Biochemist: The target is a DUF2141 domain-containing protein from Gallionellaceae, possibly just one domain of it.

Target sequence: MASILILLSQNCFADDSSGNLTIQVRGLLHERGQVIANLFREGDDVMQIEKAYLRTQGNISGNQTRLVFQNLKYGKYAVSVFHDGNGNGNLDHNLLSLPAEPLGFSNGFQLGLFSGLPSFEKLQFVFGPGADTIEITVK

Starting minibinder: MREELEREVRRAYRLLRELARRKGPSREYDRIAYAIAYYYKSQMNPREQIRKIRKIIRVIKRLMAQ

Structural biologist: Every structure and binding effect here is computed, not measured.

Biochemist: What does p.Gln43Asn do in the binder?

Structural biologist: It comes out level in the prediction. Gln43, in a loop, rests against target Glu50 and Lys51. The shorter asparagine only grazes them, so that packing seems dispensable.

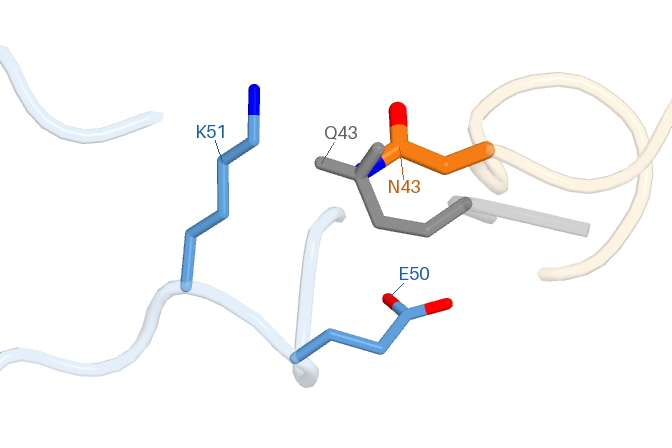
The p.Gln43Asn change by Glu50 and Lys51, with the old side chain gray, the new one orange and target residues blue. Here and below, any dashes link polar atoms that lie close in one sampled model; the text goes by what most predictions agree on, which may be fewer bonds.

Biochemist: And p.Gln43Pro?

Structural biologist: The score hardly moves. Proline keeps the contact with target Glu50 but loses Lys51, while binder Tyr38 gains a hydrogen bond to Glu50.

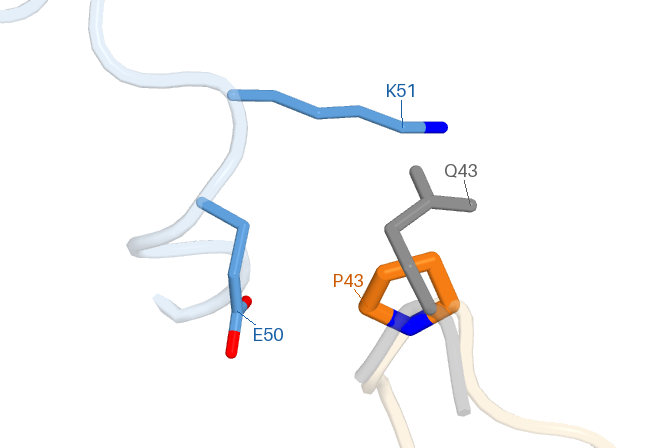
The p.Gln43Pro change by target Glu50 and Lys51.

Biochemist: What about a charge, p.Gln43Glu?

Structural biologist: Predicted binding is about the same. Glutamate forms a salt bridge with target Lys51 but stops packing against Glu50. We keep Gln43.

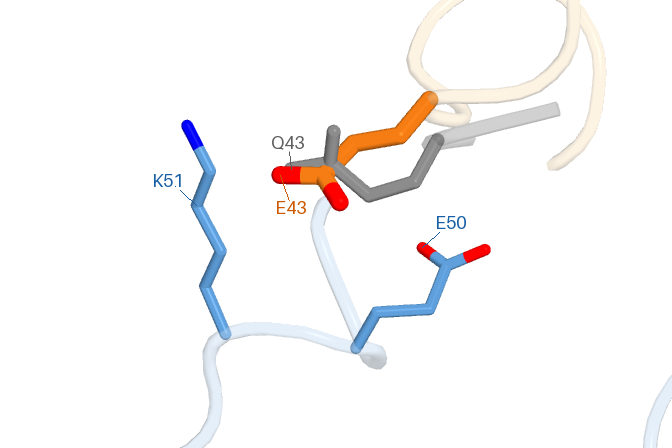
The p.Gln43Glu change by target Glu50 and Lys51.

Biochemist: How does p.Arg31Tyr fare?

Structural biologist: It ties by the score. Arg31, in the second helix, hydrogen-bonds to the backbone of target Ala100 and Lys139. Tyrosine keeps the Lys139 bond and packs against Ala100 and Leu103, perhaps an even trade.

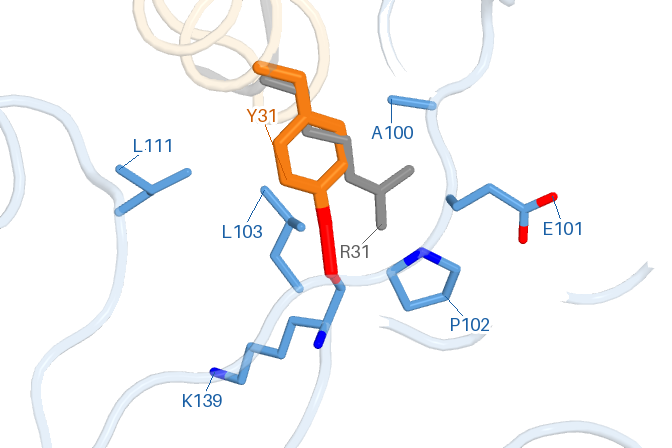
The p.Arg31Tyr change near target Ala100, Leu103 and Lys139.

Biochemist: Suppose we combine p.Arg31Gln, p.Tyr38Glu, p.Lys41Glu and p.Gln43Ile?

Structural biologist: The mutant is far less likely to bind, by the model, and has no reliable placement. Binder Tyr38 lay against target Ile49, Leu91 and Leu95, and binder Lys41 paired with target Asp45. Glutamates plausibly suit neither the greasy patch nor the acid, but no single change can be blamed.

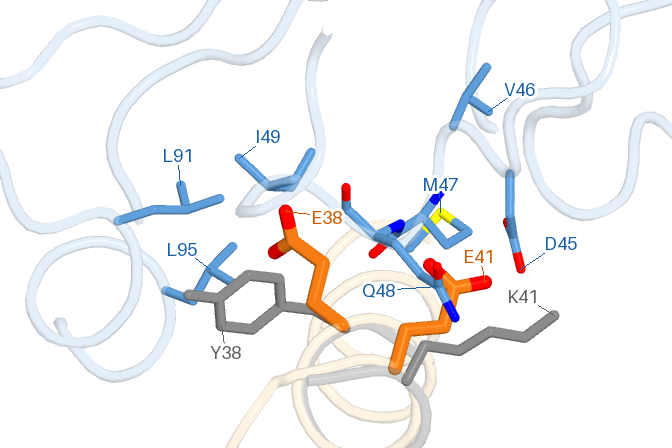
The p.Tyr38Glu and p.Lys41Glu changes, overlaid on the earlier pose, near target Asp45, Ile49, Leu91 and Leu95.

Biochemist: What happens with p.Tyr34Glu?

Structural biologist: It is predicted to impair binding severely, leaving the pose uncertain. Tyr34, in the second helix, nestles among target Met47, Leu95, Leu103, Phe105, Leu111 and Pro118. Burying a charge in that hydrophobic pocket is probably costly.

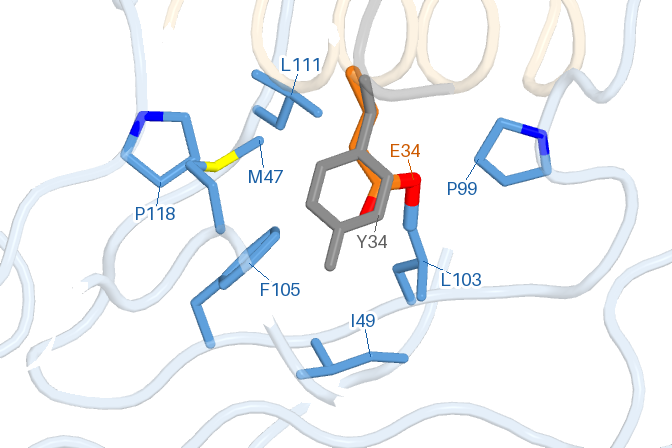
The p.Tyr34Glu change among target Met47, Leu103, Phe105, Leu111 and Pro118.

Biochemist: And p.Arg31Phe?

Structural biologist: The modelled interface holds steady. Phenylalanine gives up arginine's hydrogen bonds and leans on target Ala100, Leu103 and Lys139, suggesting that nonpolar packing can substitute.

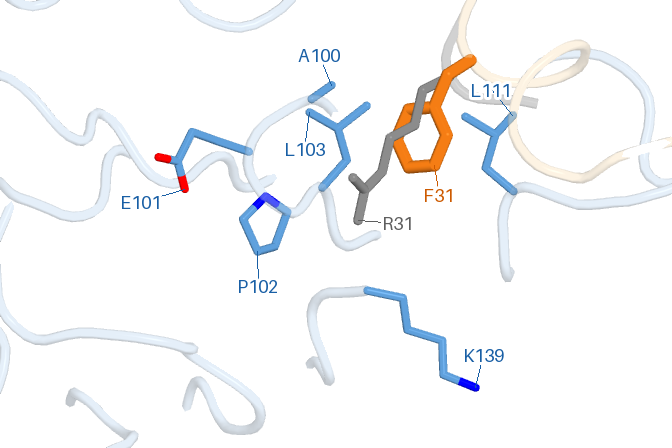
The p.Arg31Phe change near target Ala100, Leu103 and Lys139.

Biochemist: How about p.Asp30Ile, p.Ala35Leu, p.Ala37Gly and p.Tyr38Arg together?

Structural biologist: That mutant falls far behind in the prediction, with no dependable pose. In the second helix, Asp30 touched target Leu111 and Gly112, Ala35 touched Leu95, and Ala37 touched Leu117. Leucine might crowd Leu95, and arginine might disrupt Tyr38's hydrophobic patch, but the effects are inseparable.

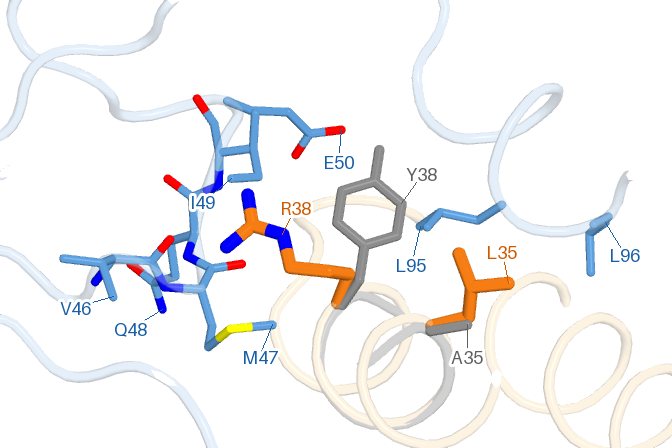
The p.Tyr38Arg and p.Ala35Leu changes, overlaid on the earlier pose, near target Ile49, Leu95 and Leu96.

Biochemist: And p.Arg31Asn, p.Tyr38Lys, p.Lys41Asn and p.Pro46Tyr?

Structural biologist: The modelled interface deteriorates sharply, and the binder's position is unclear. Its Pro46 had no stable contact, but Tyr38's ring and Lys41's salt bridge both go. Every mutant with a charge at 38 has suffered, though always alongside other changes.

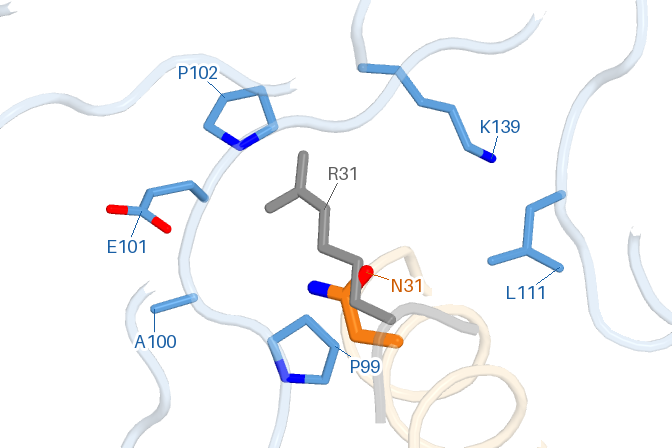
The p.Arg31Asn change near target Ala100 and Lys139.

Biochemist: What of p.Val9Glu, p.Arg22Lys, p.Gln43Pro and p.Lys55Glu?

Structural biologist: It is about as likely to bind, by the model, as the starting design, which remains the best design so far. Binder positions 9 and 22, in the first helix, make no lasting target contact. Pro43 and Tyr38 again engage target Glu50, while binder Glu55 only brushes target Leu96.

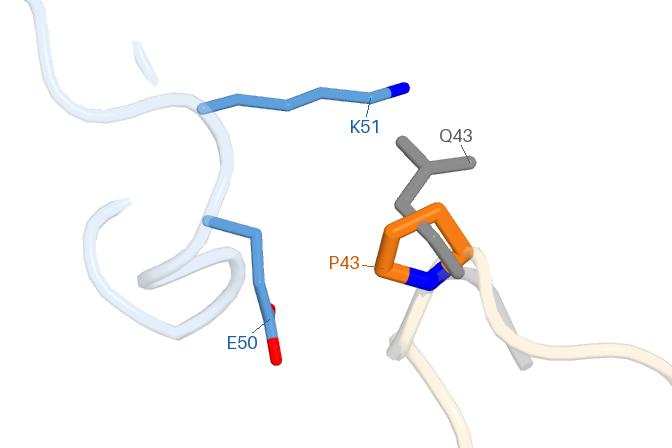
The p.Gln43Pro change by target Glu50 and Lys51.

Biochemist: What does p.Ala37Phe do?

Structural biologist: It is greatly inferior by the score, and no trustworthy pose emerges. Ala37 sits against target Leu117, where there is probably no room for a ring.

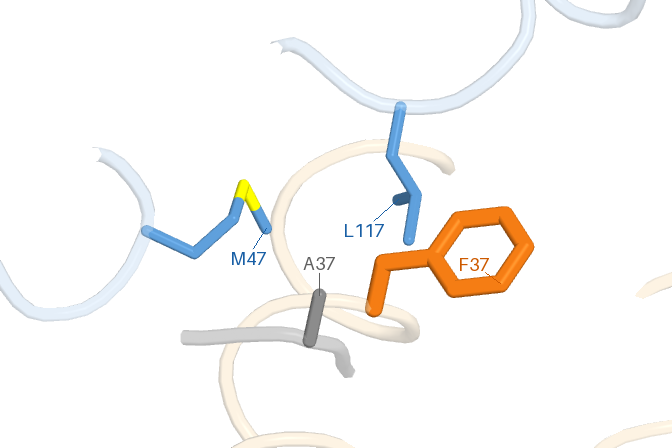
The p.Ala37Phe change by target Met47 and Leu117.

Biochemist: And p.Ala33Ile?

Structural biologist: It makes little difference to predicted binding. Ala33, in the second helix, scarcely reaches target Leu117. Isoleucine meets target Gly112 and Leu113 instead, without evident benefit.

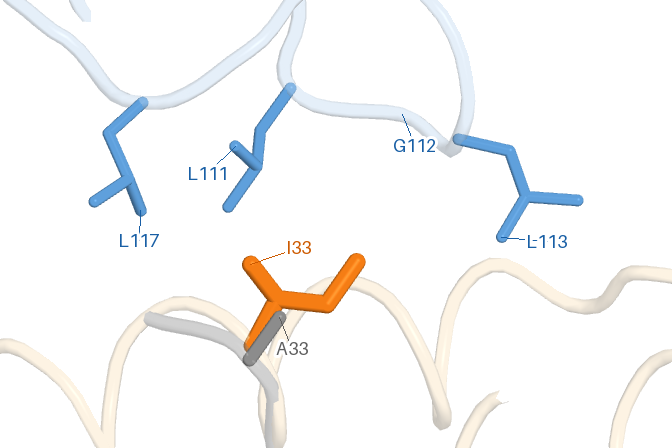
The p.Ala33Ile change near target Gly112, Leu113 and Leu117.

Biochemist: How does p.Tyr34His compare?

Structural biologist: It lands far behind in the prediction, without a settled pose. Histidine is aromatic, but smaller and more polar than tyrosine. Together with the glutamate result, this suggests the target's pocket needs a large, mostly nonpolar ring.

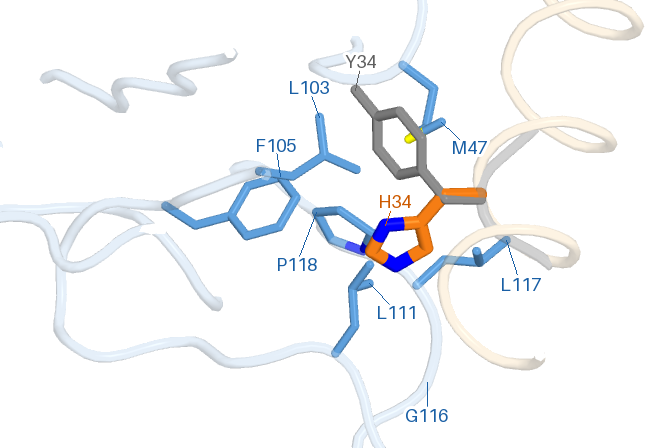
The p.Tyr34His change, overlaid on the earlier pose, among target Met47, Leu103, Phe105 and Leu111.

Biochemist: What about p.Lys55Glu alone?

Structural biologist: It is superior by the score and becomes the best design so far. Lys55, in the third helix, packed against target Leu96, which glutamate hardly touches. The contacts explain neither the gain nor its absence in the earlier combination.

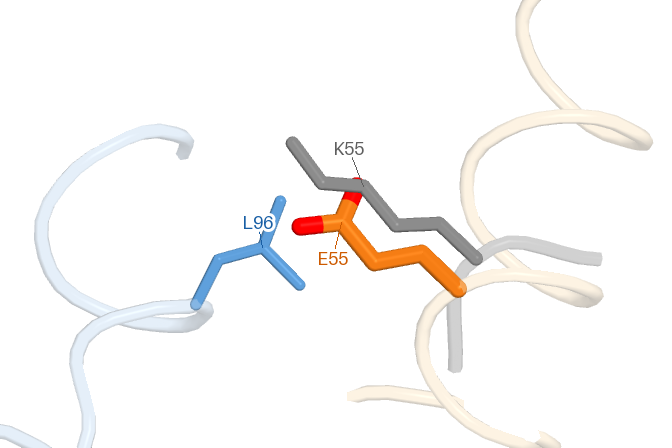
The p.Lys55Glu change by target Leu96.

Biochemist: And p.Ala37Phe on that background?

Structural biologist: It is again predicted to impair binding badly, with the pose unresolved. Crowding at target Leu117, where alanine fits, remains the likely reason. We keep Ala37.

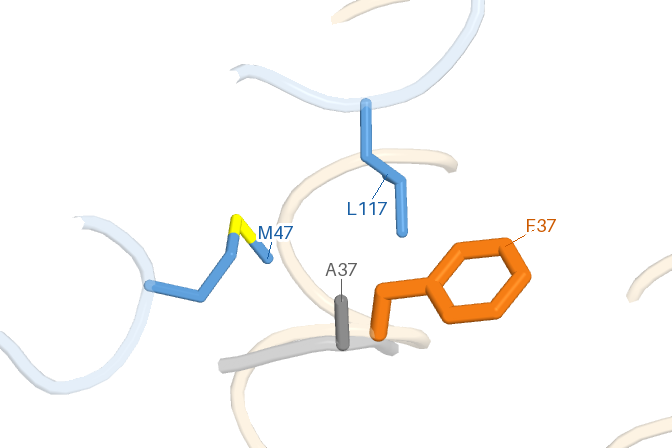
The p.Ala37Phe change by target Met47 and Leu117.

Biochemist: What does p.Ala33Met give?

Structural biologist: The modelled interface improves, so Met33 joins Glu55 in the best design so far. Where alanine skimmed target Leu117, methionine packs against Leu111, Gly116 and Leu117, although binder Asp30 loses target Gly112. A long, flexible chain may reach surface that branched isoleucine misses.

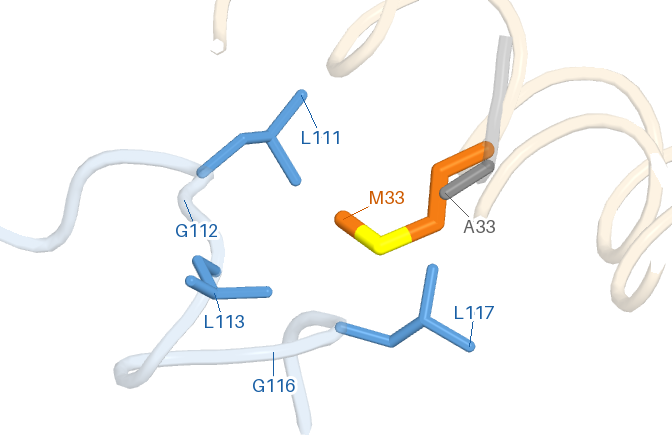
The p.Ala33Met change near target Leu111, Gly116 and Leu117.

Biochemist: And adding p.Arg31Met, p.Ala37Gly, p.Gln43Leu and p.Ile56Leu?

Structural biologist: The mutant comes out ahead in the prediction, and all four changes stay. Met31 packs against target Ala100 and Leu103, giving up a hydrogen bond to the Lys139 backbone, while binder Arg27 now bonds to the backbone of both Ala100 and Lys139. Leu43 keeps glutamine's packing against target Glu50, adds a backbone hydrogen bond to it, and reaches Lys51.

Binder Leu56 touches target Leu96, as isoleucine did. Gly37 only grazes target Met47 and Leu117, and binder Met33 loses Leu117, but binder Pro25 gains target Leu113. No single change can take the credit.

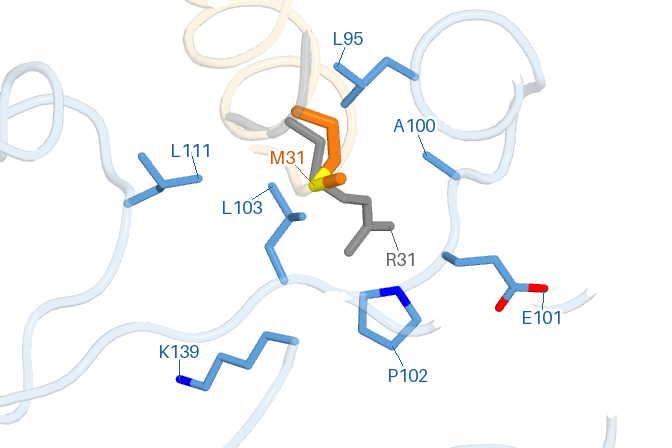
The p.Arg31Met change near target Ala100, Leu103 and Lys139.

Biochemist: Which design is best overall?

Structural biologist: That one, carrying p.Arg31Met, p.Ala33Met, p.Ala37Gly, p.Gln43Leu, p.Lys55Glu and p.Ile56Leu. By the model, it is far more likely to bind than the starting design, and its interface is confidently predicted.

Final minibinder: MREELEREVRRAYRLLRELARRKGPSREYDMIMYAIGYYYKSLMNPREQIRKIRELIRVIKRLMAQ

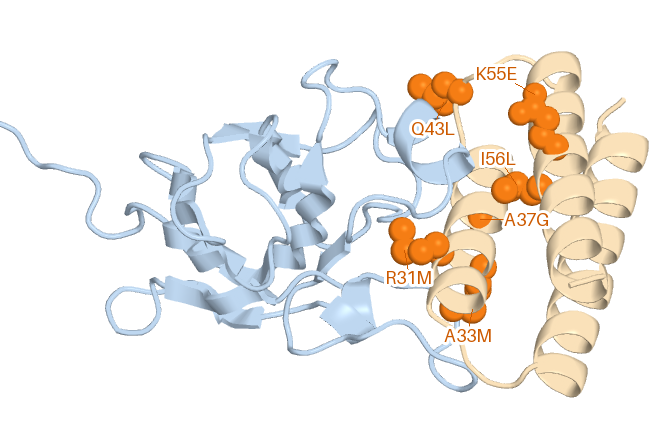
The whole final complex, with the target pale blue, the binder pale orange and side chains that differ from the start as orange spheres.

Biochemist: So what does this target want from a binder?

Structural biologist: The predictions favor a largely hydrophobic second helix. Binder Tyr34 fills the pocket around target Leu103 and Phe105, and Tyr38 covers target Ile49, Leu91 and Leu95. They favor methionine at binder position 33 and a tiny side chain at 37, while 31 accepts arginine or sizeable nonpolar residues and 43 is permissive. Glutamate at 55 is favored for unclear reasons.

Polar contacts persist around that core, though none is tested alone: binder Tyr39 and Lys52 with target Asp92, binder Lys41 with target Asp45, and binder Arg27 with the target backbone. The predictions argue against glutamate or histidine at 34, a bulky ring at 37 and, less certainly, a charge at 38 or loss of the lysine at 41.